Biochemist: The target is a nuclear transport factor 2 family protein from Acidimicrobiia, possibly just one domain. The site spans helices, strands and loops.

Target sequence: MGETIMEHPHVAILRTVVNAFRERDWDTVYQYWTDDLVIHYDGASPVAGSYRGRDEIMTMMNKIDDLTDGTFQVEIHDILGNDEHGIILYHEHAVRNGRRFDWNQIGIYHFRDGKFSEVWLHPTNQAEFDEFMSEPKEAHQ

Starting antibody Fv: VH: QVQLKESGPGLVAPSQSLSITCTVSGFDHFFIADNWIRQPPGKGLEWLGMIRSSGSTYYNSALKSRLSITKDNSKSQVFLKMNSLQTDDTARYYCARTIYIFDPPNDRDYWGQGTLVTVSA VL: DIQMTQTTSSLSASLGDRVTISCRASHDVDGYLNWYQQKPDGTLKLLIYYSDNLYSGVPSRFSGSGSGTDYSLTISNLEQEDVATYFCQQLVSRPRTFGGGTKLEIK

Predicted structure:
């Protein structure tokens, strides 16, 4: 007879949304987004900025996919949270112009009534990330 | 359940144009690339080109002047057009969707069954 | 363009054998390499993605390995249903080139 370990409700929500995103269950993903959700992507890369609502956020994500020509990979190292905030620690990589680049990213999640209301995405090696994502594509690729 | 199905003309005369439609069911259009591949009888696979979720298109440079790939997300359809057909364009034409999902290992490919196109006088 | 070479075009083996199919790239593909099975009816299925990840529903007797320019598909304990042609494909650059294929037959 074992004990059940209860994770924080915000950690459980983050895990649910990550799994729903991986399964392309967009109805579940959007269930945990406020209508006015804003995602801030830090830095000076082509994807840097603030994105409000579903259409802008999904366009930003498709832009990452296009810039990395489908090589973008995400690994989740840890999910943390408390009553006010959620944190996802990411390890990510992609290939552009024949060069692989790996980076860590910190996602900071603010909640309102069990939904994401504001998110901040911070590559930990920001200058290198910005340079990598800003390199022009080679013509013969 | 994701399914792709190619619909094409079967037989086409030389110098004419080829139009093939790929219909995708059971799937959304985020974080994807829709590819066209062909296989001449008894030969290997040749990648022709793709269209990404962003609308960006990319073509095999050997065939670029003859190819056009477009899509209509409202109908869940992707289109291949190839001009100036020759007999060596006879092949089975496949559409394939590559799905890009963060948090490995969920990169996935889905293939249609292919449609045979014969270019003959 | 990245050229993908499968030097063995045809391979014959016995049921229960272990076979290895090689794929070599002209440039480093950094693990962005898939393996496909094409059945005699022309049906294509993904077996292995990102060099060594087993796709869902594929039997564990299939495995992938390799890095850089040299990659392999291994099939252990061959079964009759494994009669097919096997293709590698690189996904690091465009065009998304395929190897020439390796046709596997059971003696």
């Amino acid at each position: 007879m074992g004990e059940t370990i209860m994770e924080h409700p915000h950690v459980a929500i983050l895990r649910t949304v990550v799994n729903a995103f991986r399964e392309r269950d967009w109805d579940t993903v959007y269930q945990y987004w406020t209508d006015d959700l804003v995602i801030h992507y830090d830095g000076a890369s082509p994807v840097a900025g603030s994105y409000r609502g579903r259409d802008e956020i999904m366009t930003m994500m498709n832009k990452i996919d296009d810039l990395t020509d489908g090589t973008f990979q995400v690994e989740i190292h840890d999910i943390l949270g408390n009553d006010e905030h959620g944190i996802i620690l990411y390890h990510e990589h992609a290939v552009r112009n024949g060069r692989r680049f790996d980076w860590n990213q910190i996602g900071i999640y603010h909640f309102r009534d069990g939904k994401f209301s504001e998110v901040w995405l911070h590559p930990t090696n920001q200058a290198e990330f910005d340079e990598f994502m800003s390199e022009p594509k080679e013509a013969h690729q | 359940q994701v399914q792709l199905k190619e619909s094409g003309p079967g037989l086409v005369a030389p110098s004419q144009s080829l139009s093939i439609t790929c219909t995708v069911s059971g799937f959304d259009h985020f974080f994807i690339a829709d590819n066209w591949i062909r296989q001449p009888p008894g030969k290997g696979l040749e990648w022709l080109g793709m269209i990404r979720s962003s609308g960006s298109t990319y073509y095999n440079s050997a065939l670029k002047s003859r190819l056009s790939i477009t899509k209509d997300n409202s109908k869940s359809q992707v289109f291949l057009k190839m001009n100036s057909l020759q007999t060596d364009d006879t092949a089975r034409y496949y559409c394939a969707r590559t799905i890009y999902i963060f948090d490995p290992p969920n990169d996935r490919d889905y293939w249609g069954q292919g449609t045979l196109v014969t270019v003959s006088a | 363009d990245i050229q993908m070479t499968q030097t063995t075009s045809s391979l014959s083996a016995s049921l229960g054998d272990r076979v290895t199919i090689s794929c070599r790239a002209s440039h480093d593909v950094d693990g962005y390499l898939n393996w496909y099975q094409q059945k005699p009816d022309g049906t294509l299925k993904l077996l292995i993605y990102y060099s060594d990840n087993l796709y869902s529903g594929v039997p564990s007797r299939f495995s992938g390995s390799g890095s850089g320019t040299d990659y392999s598909l291994t099939i252990s304990n061959l079964e009759q249903e494994d009669v097919a042609t096997y293709f590698c494909q690189q996904l690091v650059s465009r065009p998304r080139t395929f190897g020439g294929g390796t046709k596997l037959e059971i003696k």

How should I read the results?

Structural biologist: Every structure and binding outcome is computed, not measured. H: and L: mark the antibody's heavy and light chains, each numbered sequentially; unprefixed residues are the target's. Each candidate modifies the incumbent, the best design so far.

Biochemist: Is H:R52Y/H:S53N better, worse or tied?

Structural biologist: Far worse, by prediction. In CDR-H2, H:R52 forms salt bridges with D65, D66 and D69, while H:S53 grazes N62. The candidate has no reliable pose, plausibly because tyrosine cannot balance that acidic cluster.

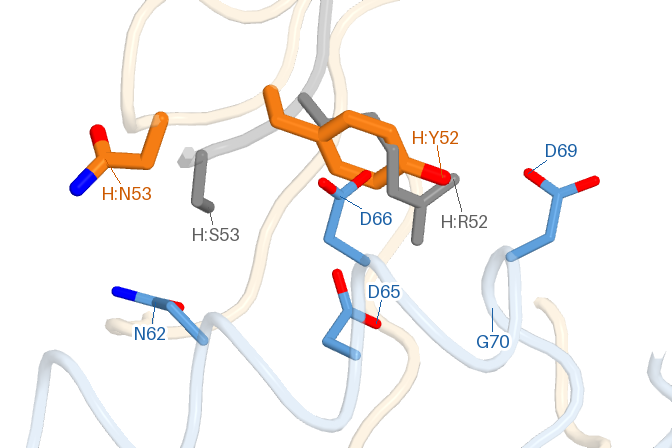
H:R52Y/H:S53N overlaid on the earlier pose near N62, D65, D66 and D69, with old side chains gray, new ones orange and target residues blue. Throughout, dashed lines are the polar contacts of just the one model drawn; some don't hold up in repeat predictions, and the text doesn't count them.

Biochemist: Is H:D28M/H:Y58Q bad news?

Structural biologist: Yes, predicted binding suffers badly, and placement becomes uncertain. H:D28 in CDR-H1 pairs with R24 and hydrogen-bonds to W26; H:Y58 in CDR-H2 hydrogen-bonds to D66 and K137. Methionine lacks the charge, and glutamine may lack the reach.

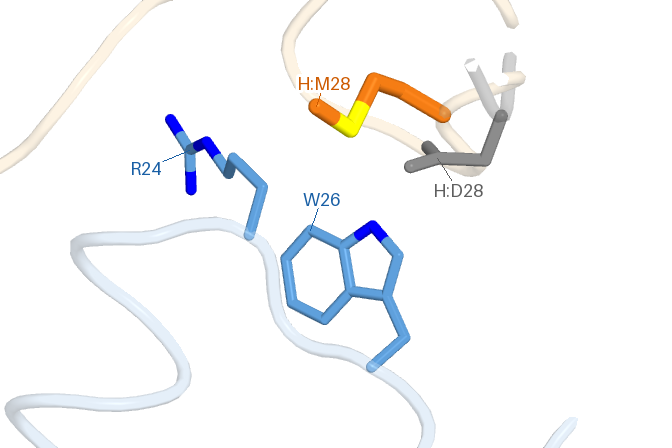
H:D28M beside R24 and W26.

Biochemist: Does H:I99L/L:R94S outperform the incumbent?

Structural biologist: Yes, it is predicted to, and replaces it. Leucine in CDR-H3 packs against R24 as isoleucine does. In CDR-L3, serine trades arginine's D69 salt bridge and Q141 contacts for hydrogen bonds to D69. Removing a positive charge near K137 may help, though neither substitution is tested alone.

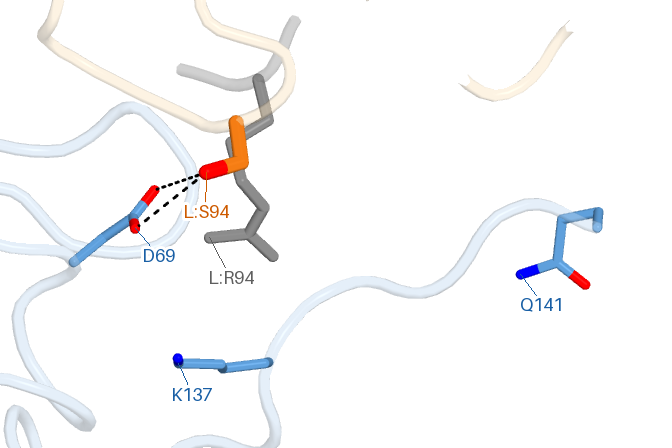
L:R94S with D69, K137 and Q141.

Biochemist: How would you rate H:F31L/H:Y100K?

Structural biologist: Predicted far worse, with no dependable pose. H:F31 in CDR-H1 lies against F21, W26 and M61, and H:Y100 in CDR-H3 makes a backbone hydrogen bond to R24. Lysine near that arginine could be repelled.

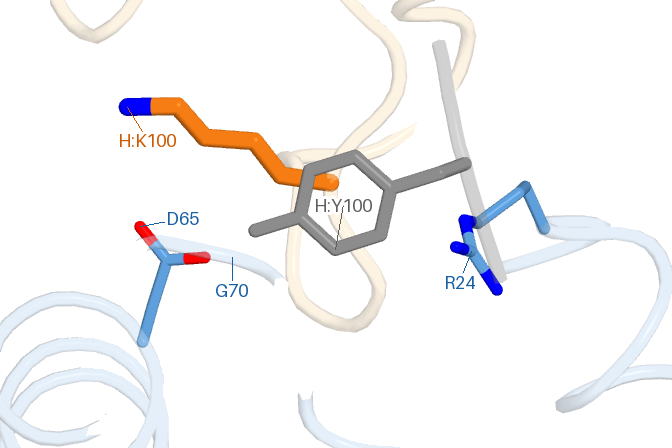
H:Y100K with R24, D65 and G70.

Biochemist: Does H:H29K/H:P104Y hurt?

Structural biologist: Yes, severely: the prediction finds no convincing pose. Neither H:H29 in CDR-H1 nor H:P104 in CDR-H3 touches the target steadily, so contacts don't explain it. Losing proline might change the loop's shape.

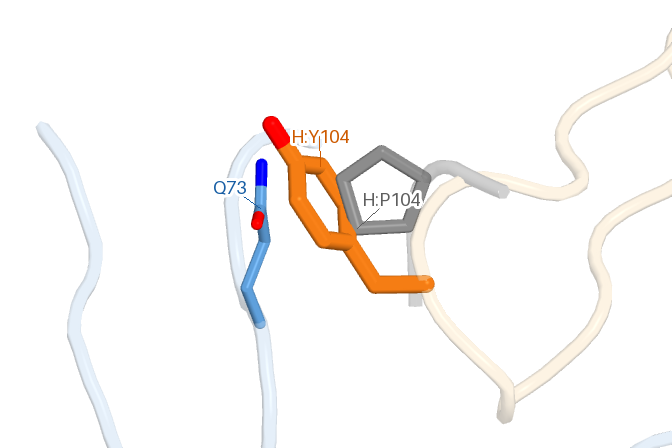
H:P104Y overlaid on the earlier pose near Q73.

Biochemist: Does H:S53T/H:F102Y beat the incumbent?

Structural biologist: No, it is predicted to fall far short. Threonine, like serine, only brushes N62. H:F102 in CDR-H3 packs against F72 and V74 and pairs backbones with V74. Tyrosine shifts toward F21 and R22, losing that pairing, and the L:R96 salt bridge to D69 also goes. A hydroxyl may suit these greasy surroundings poorly.

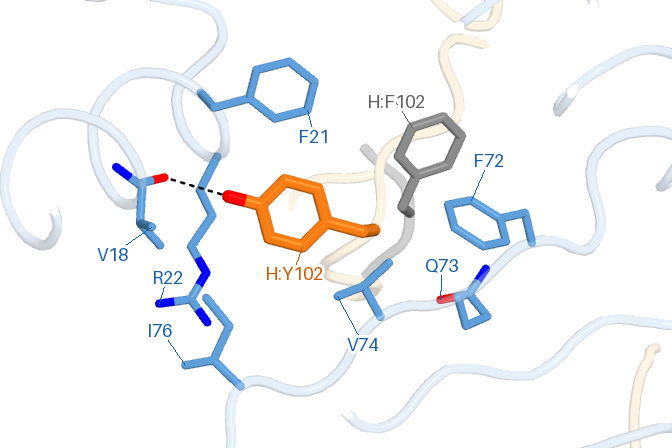
H:F102Y among F21, R22, F72 and V74.

Biochemist: Your verdict on H:D28N/H:F30G?

Structural biologist: Far worse in the model, which cannot place it confidently. Asparagine removes the charge facing R24. Glycine removes the CDR-H1 ring resting on W26 and M58, and probably loosens the loop.

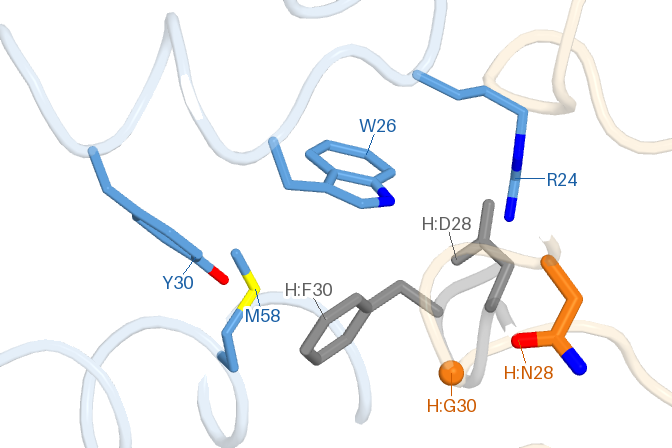
H:D28N/H:F30G overlaid on the earlier pose near R24, W26 and M58.

Biochemist: Is H:D28N/L:S94A a setback?

Structural biologist: Yes, a large predicted one. Asparagine keeps the W26 hydrogen bond but loses the R24 salt bridge. Alanine gives up serine's bonds to D69, and the L:R96 salt bridge there disappears too. Both flanks seem to lose polar anchors.

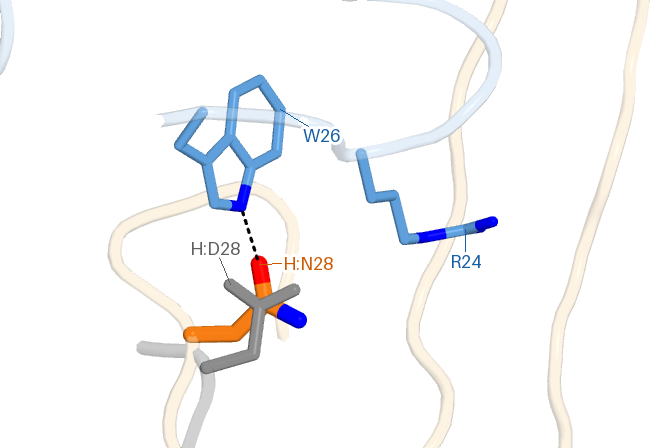
H:D28N beside R24 and W26.

Biochemist: Does H:F31L/H:Y100M do better than the incumbent?

Structural biologist: No, its predicted binding is weaker. Leucine keeps F21 and M61 but loses W26. Methionine contacts D65 and F72 without the backbone bond to R24, while H:I101 leaves R22 and R24, suggesting that CDR-H3 shifts.

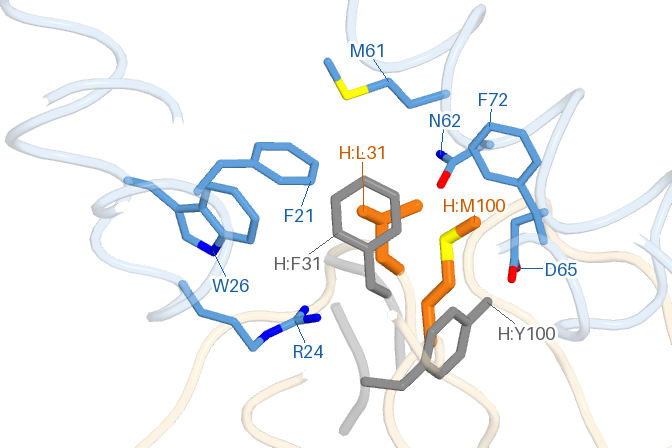
H:F31L/H:Y100M with F21, R24, W26, M61, D65 and F72.

Biochemist: Where does H:F31L/H:I101T land?

Structural biologist: Better, by prediction, so it becomes the incumbent. Leucine again swaps out of W26 contact and retains F21 and M61, but adds D65 packing and backbone hydrogen bonds to R24 and N62. Threonine in CDR-H3 releases F21 and stays against R22 and R24, where its polarity may suit. H:F30 gains M61 and N62, though L:S94 loses its backbone bond to D69. The smaller side chains may let the loops settle closer; credit belongs to the pair.

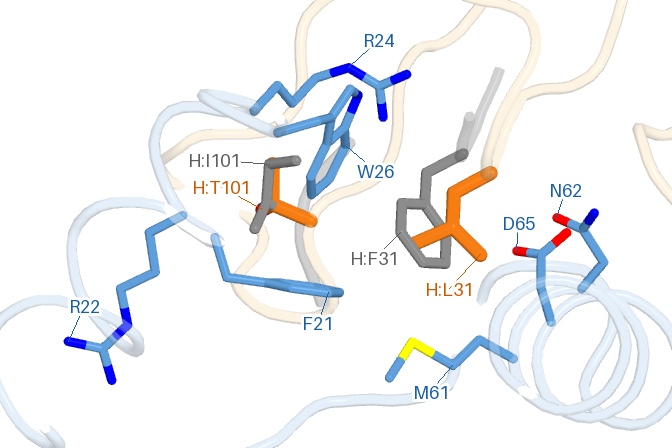
H:F31L/H:I101T with F21, R22, R24, M61, N62 and D65.

Biochemist: Does binding suffer with H:F102Y/H:D103G?

Structural biologist: Yes, heavily, in the prediction. Tyrosine keeps most of phenylalanine's contacts this time, including the V74 pairing, and hydrogen-bonds to the M61 backbone instead of packing there. Glycine loses the salt bridge from H:D103 in CDR-H3 to R22. A new one between H:R108 and E23 apparently cannot compensate.

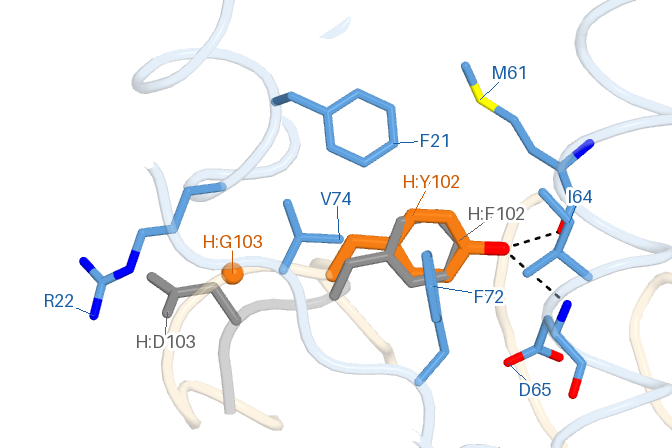
H:F102Y/H:D103G with F21, R22, M61, F72 and V74.

Biochemist: Does L:Y32T/L:S94T outperform the incumbent?

Structural biologist: No, they are predicted to perform about alike, so the incumbent stays. L:Y32 in CDR-L1 rests on T71 and V95, whereas threonine just skims V95. L:S94 by now only grazes H140, and its replacement makes no lasting contact. This edge seems tolerant.

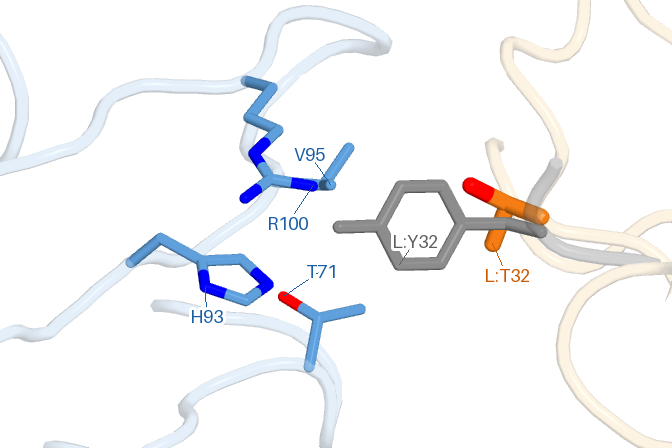
L:Y32T near T71 and V95.

Biochemist: Better, worse or tied for H:R52K/H:Y100F?

Structural biologist: Worse, as modelled. Phenylalanine preserves tyrosine's R24 backbone bond and G70 packing. Lysine holds D65 but loses D66 and D69, suggesting that arginine's broad charged group spans the cluster better.

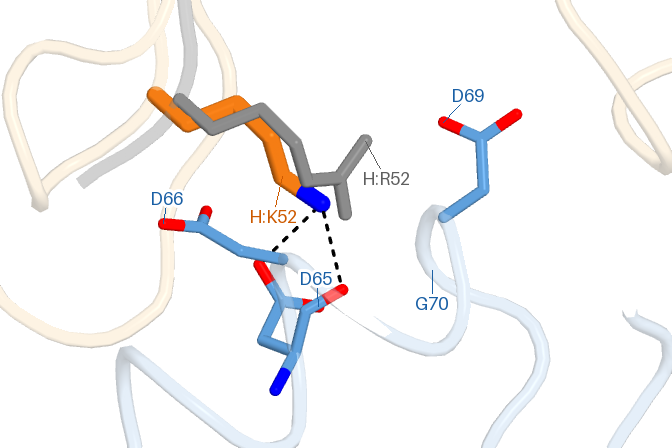
H:R52K facing D65, D66 and D69.

Biochemist: Is H:F30L/H:L31N bad news?

Structural biologist: Yes, predicted binding drops sharply, leaving no trustworthy pose. In the incumbent, these neighbours cover F21, W26, M58 and M61. A smaller side chain followed by a polar one probably covers that hydrophobic patch poorly.

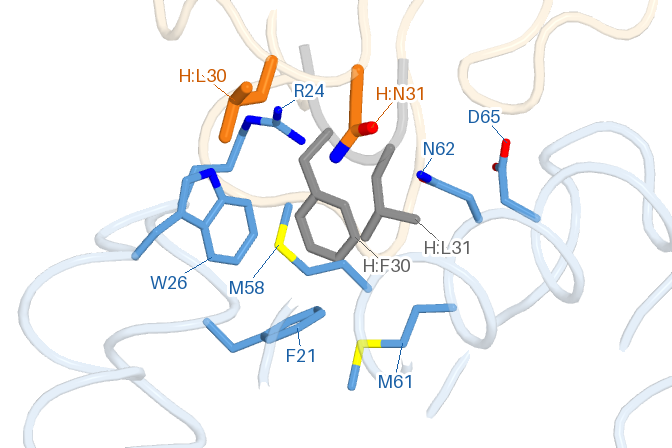
H:F30L/H:L31N overlaid on the earlier pose near F21, W26, M58 and M61.

Biochemist: Can H:S53Y/H:L99R beat the incumbent?

Structural biologist: No, it is predicted far behind, without a settled pose. H:S53 now sits against N62, where tyrosine may be too bulky. Arginine in place of H:L99 would bring a like charge up to R24.

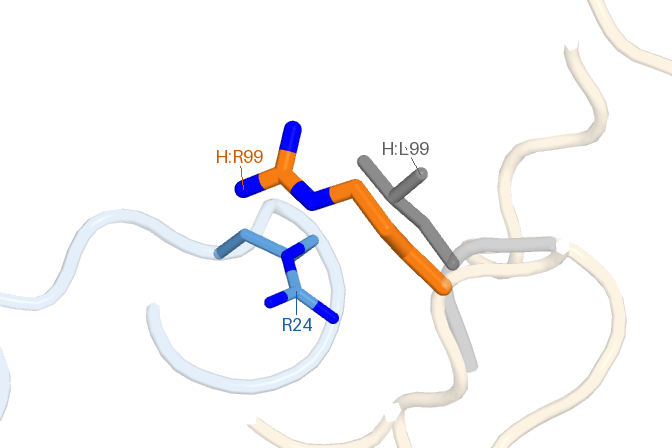
H:L99R beside R24.

Biochemist: How does H:L31W/H:S54A rate?

Structural biologist: Far worse, computationally. Tryptophan keeps leucine's packing but exchanges the N62 hydrogen bond for one to the M61 backbone, and H:F102 loses M61, possibly through crowding. Alanine in CDR-H2 still touches D66 but cannot hydrogen-bond to it as serine does.

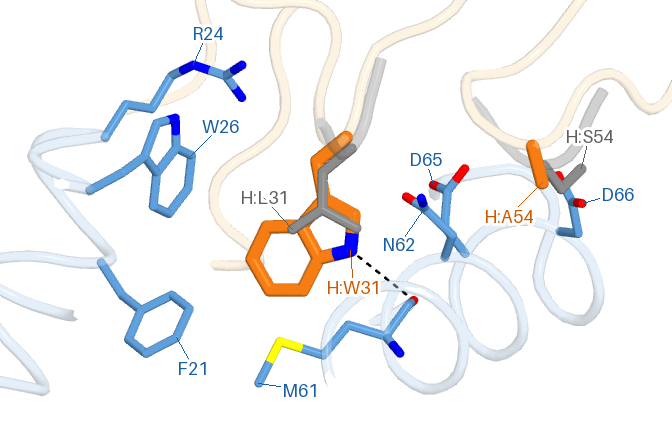
H:L31W/H:S54A with F21, R24, M61, N62, D65 and D66.

Biochemist: Does H:Y58V/H:F102W hurt?

Structural biologist: Yes, the predicted loss is large. Tryptophan retains phenylalanine's contacts and adds I64, but valine reaches neither D66 nor K137. Losing tyrosine's hydrogen bonds is a plausible cause, though the larger ring may also strain the fit.

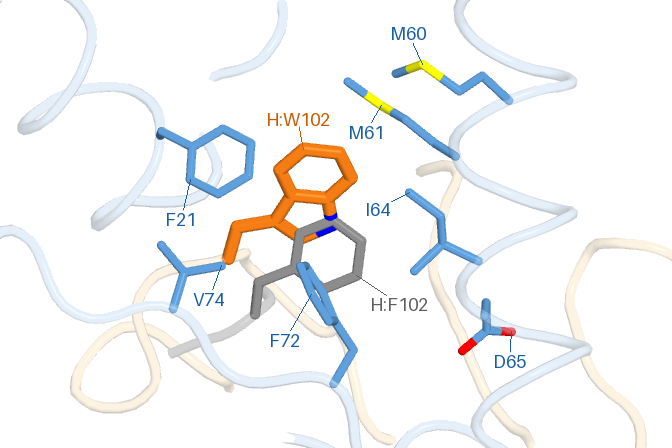
H:F102W among F21, M61, I64, F72 and V74.

Biochemist: Which design is best overall?

Structural biologist: The one carrying H:F31L/H:I99L/H:I101T/L:R94S. It is predicted to bind far better than the start, with a confidently modelled interface.

Final sequence: VH: QVQLKESGPGLVAPSQSLSITCTVSGFDHFLIADNWIRQPPGKGLEWLGMIRSSGSTYYNSALKSRLSITKDNSKSQVFLKMNSLQTDDTARYYCARTLYTFDPPNDRDYWGQGTLVTVSA VL: DIQMTQTTSSLSASLGDRVTISCRASHDVDGYLNWYQQKPDGTLKLLIYYSDNLYSGVPSRFSGSGSGTDYSLTISNLEQEDVATYFCQQLVSSPRTFGGGTKLEIK

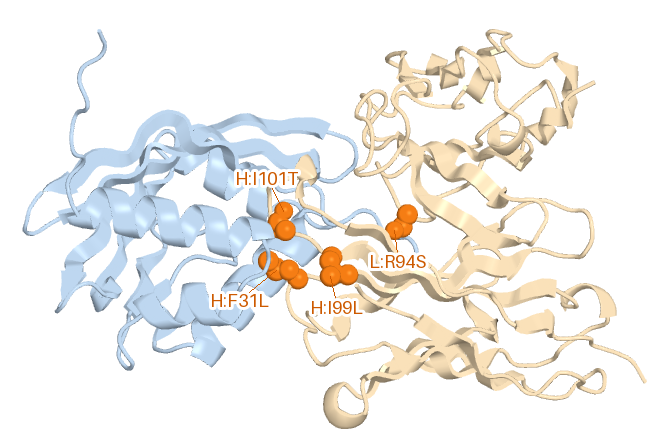
The final complex, with the target pale blue, the binder pale orange and side chains that differ from the start as orange spheres.

Biochemist: So what does this target want?

Structural biologist: The predictions favor a hydrophobic centre with matched charges around it, though paired substitutions leave individual roles inferred. Phenylalanines at H:30 and H:102, with leucine at H:31, cover the surface formed by F21, W26, M58, M61, F72 and V74.

On the basic side, they favor aspartates at H:28 and H:103 for R24 and R22, with uncharged H:L99, aromatic H:Y100 and small H:T101 between them. On the acidic side, H:R52 bridges D65 and D69, L:R96 also holds D69, and the hydroxyls of H:S54, H:S56 and H:Y58 meet D66. L:94 does well with serine, and L:32 appears forgiving.

The predictions argue against positive charge near R24, removing those aspartates or hydroxyls, replacing H:R52 even with lysine, and enlarging H:S53, H:L31 or H:F102.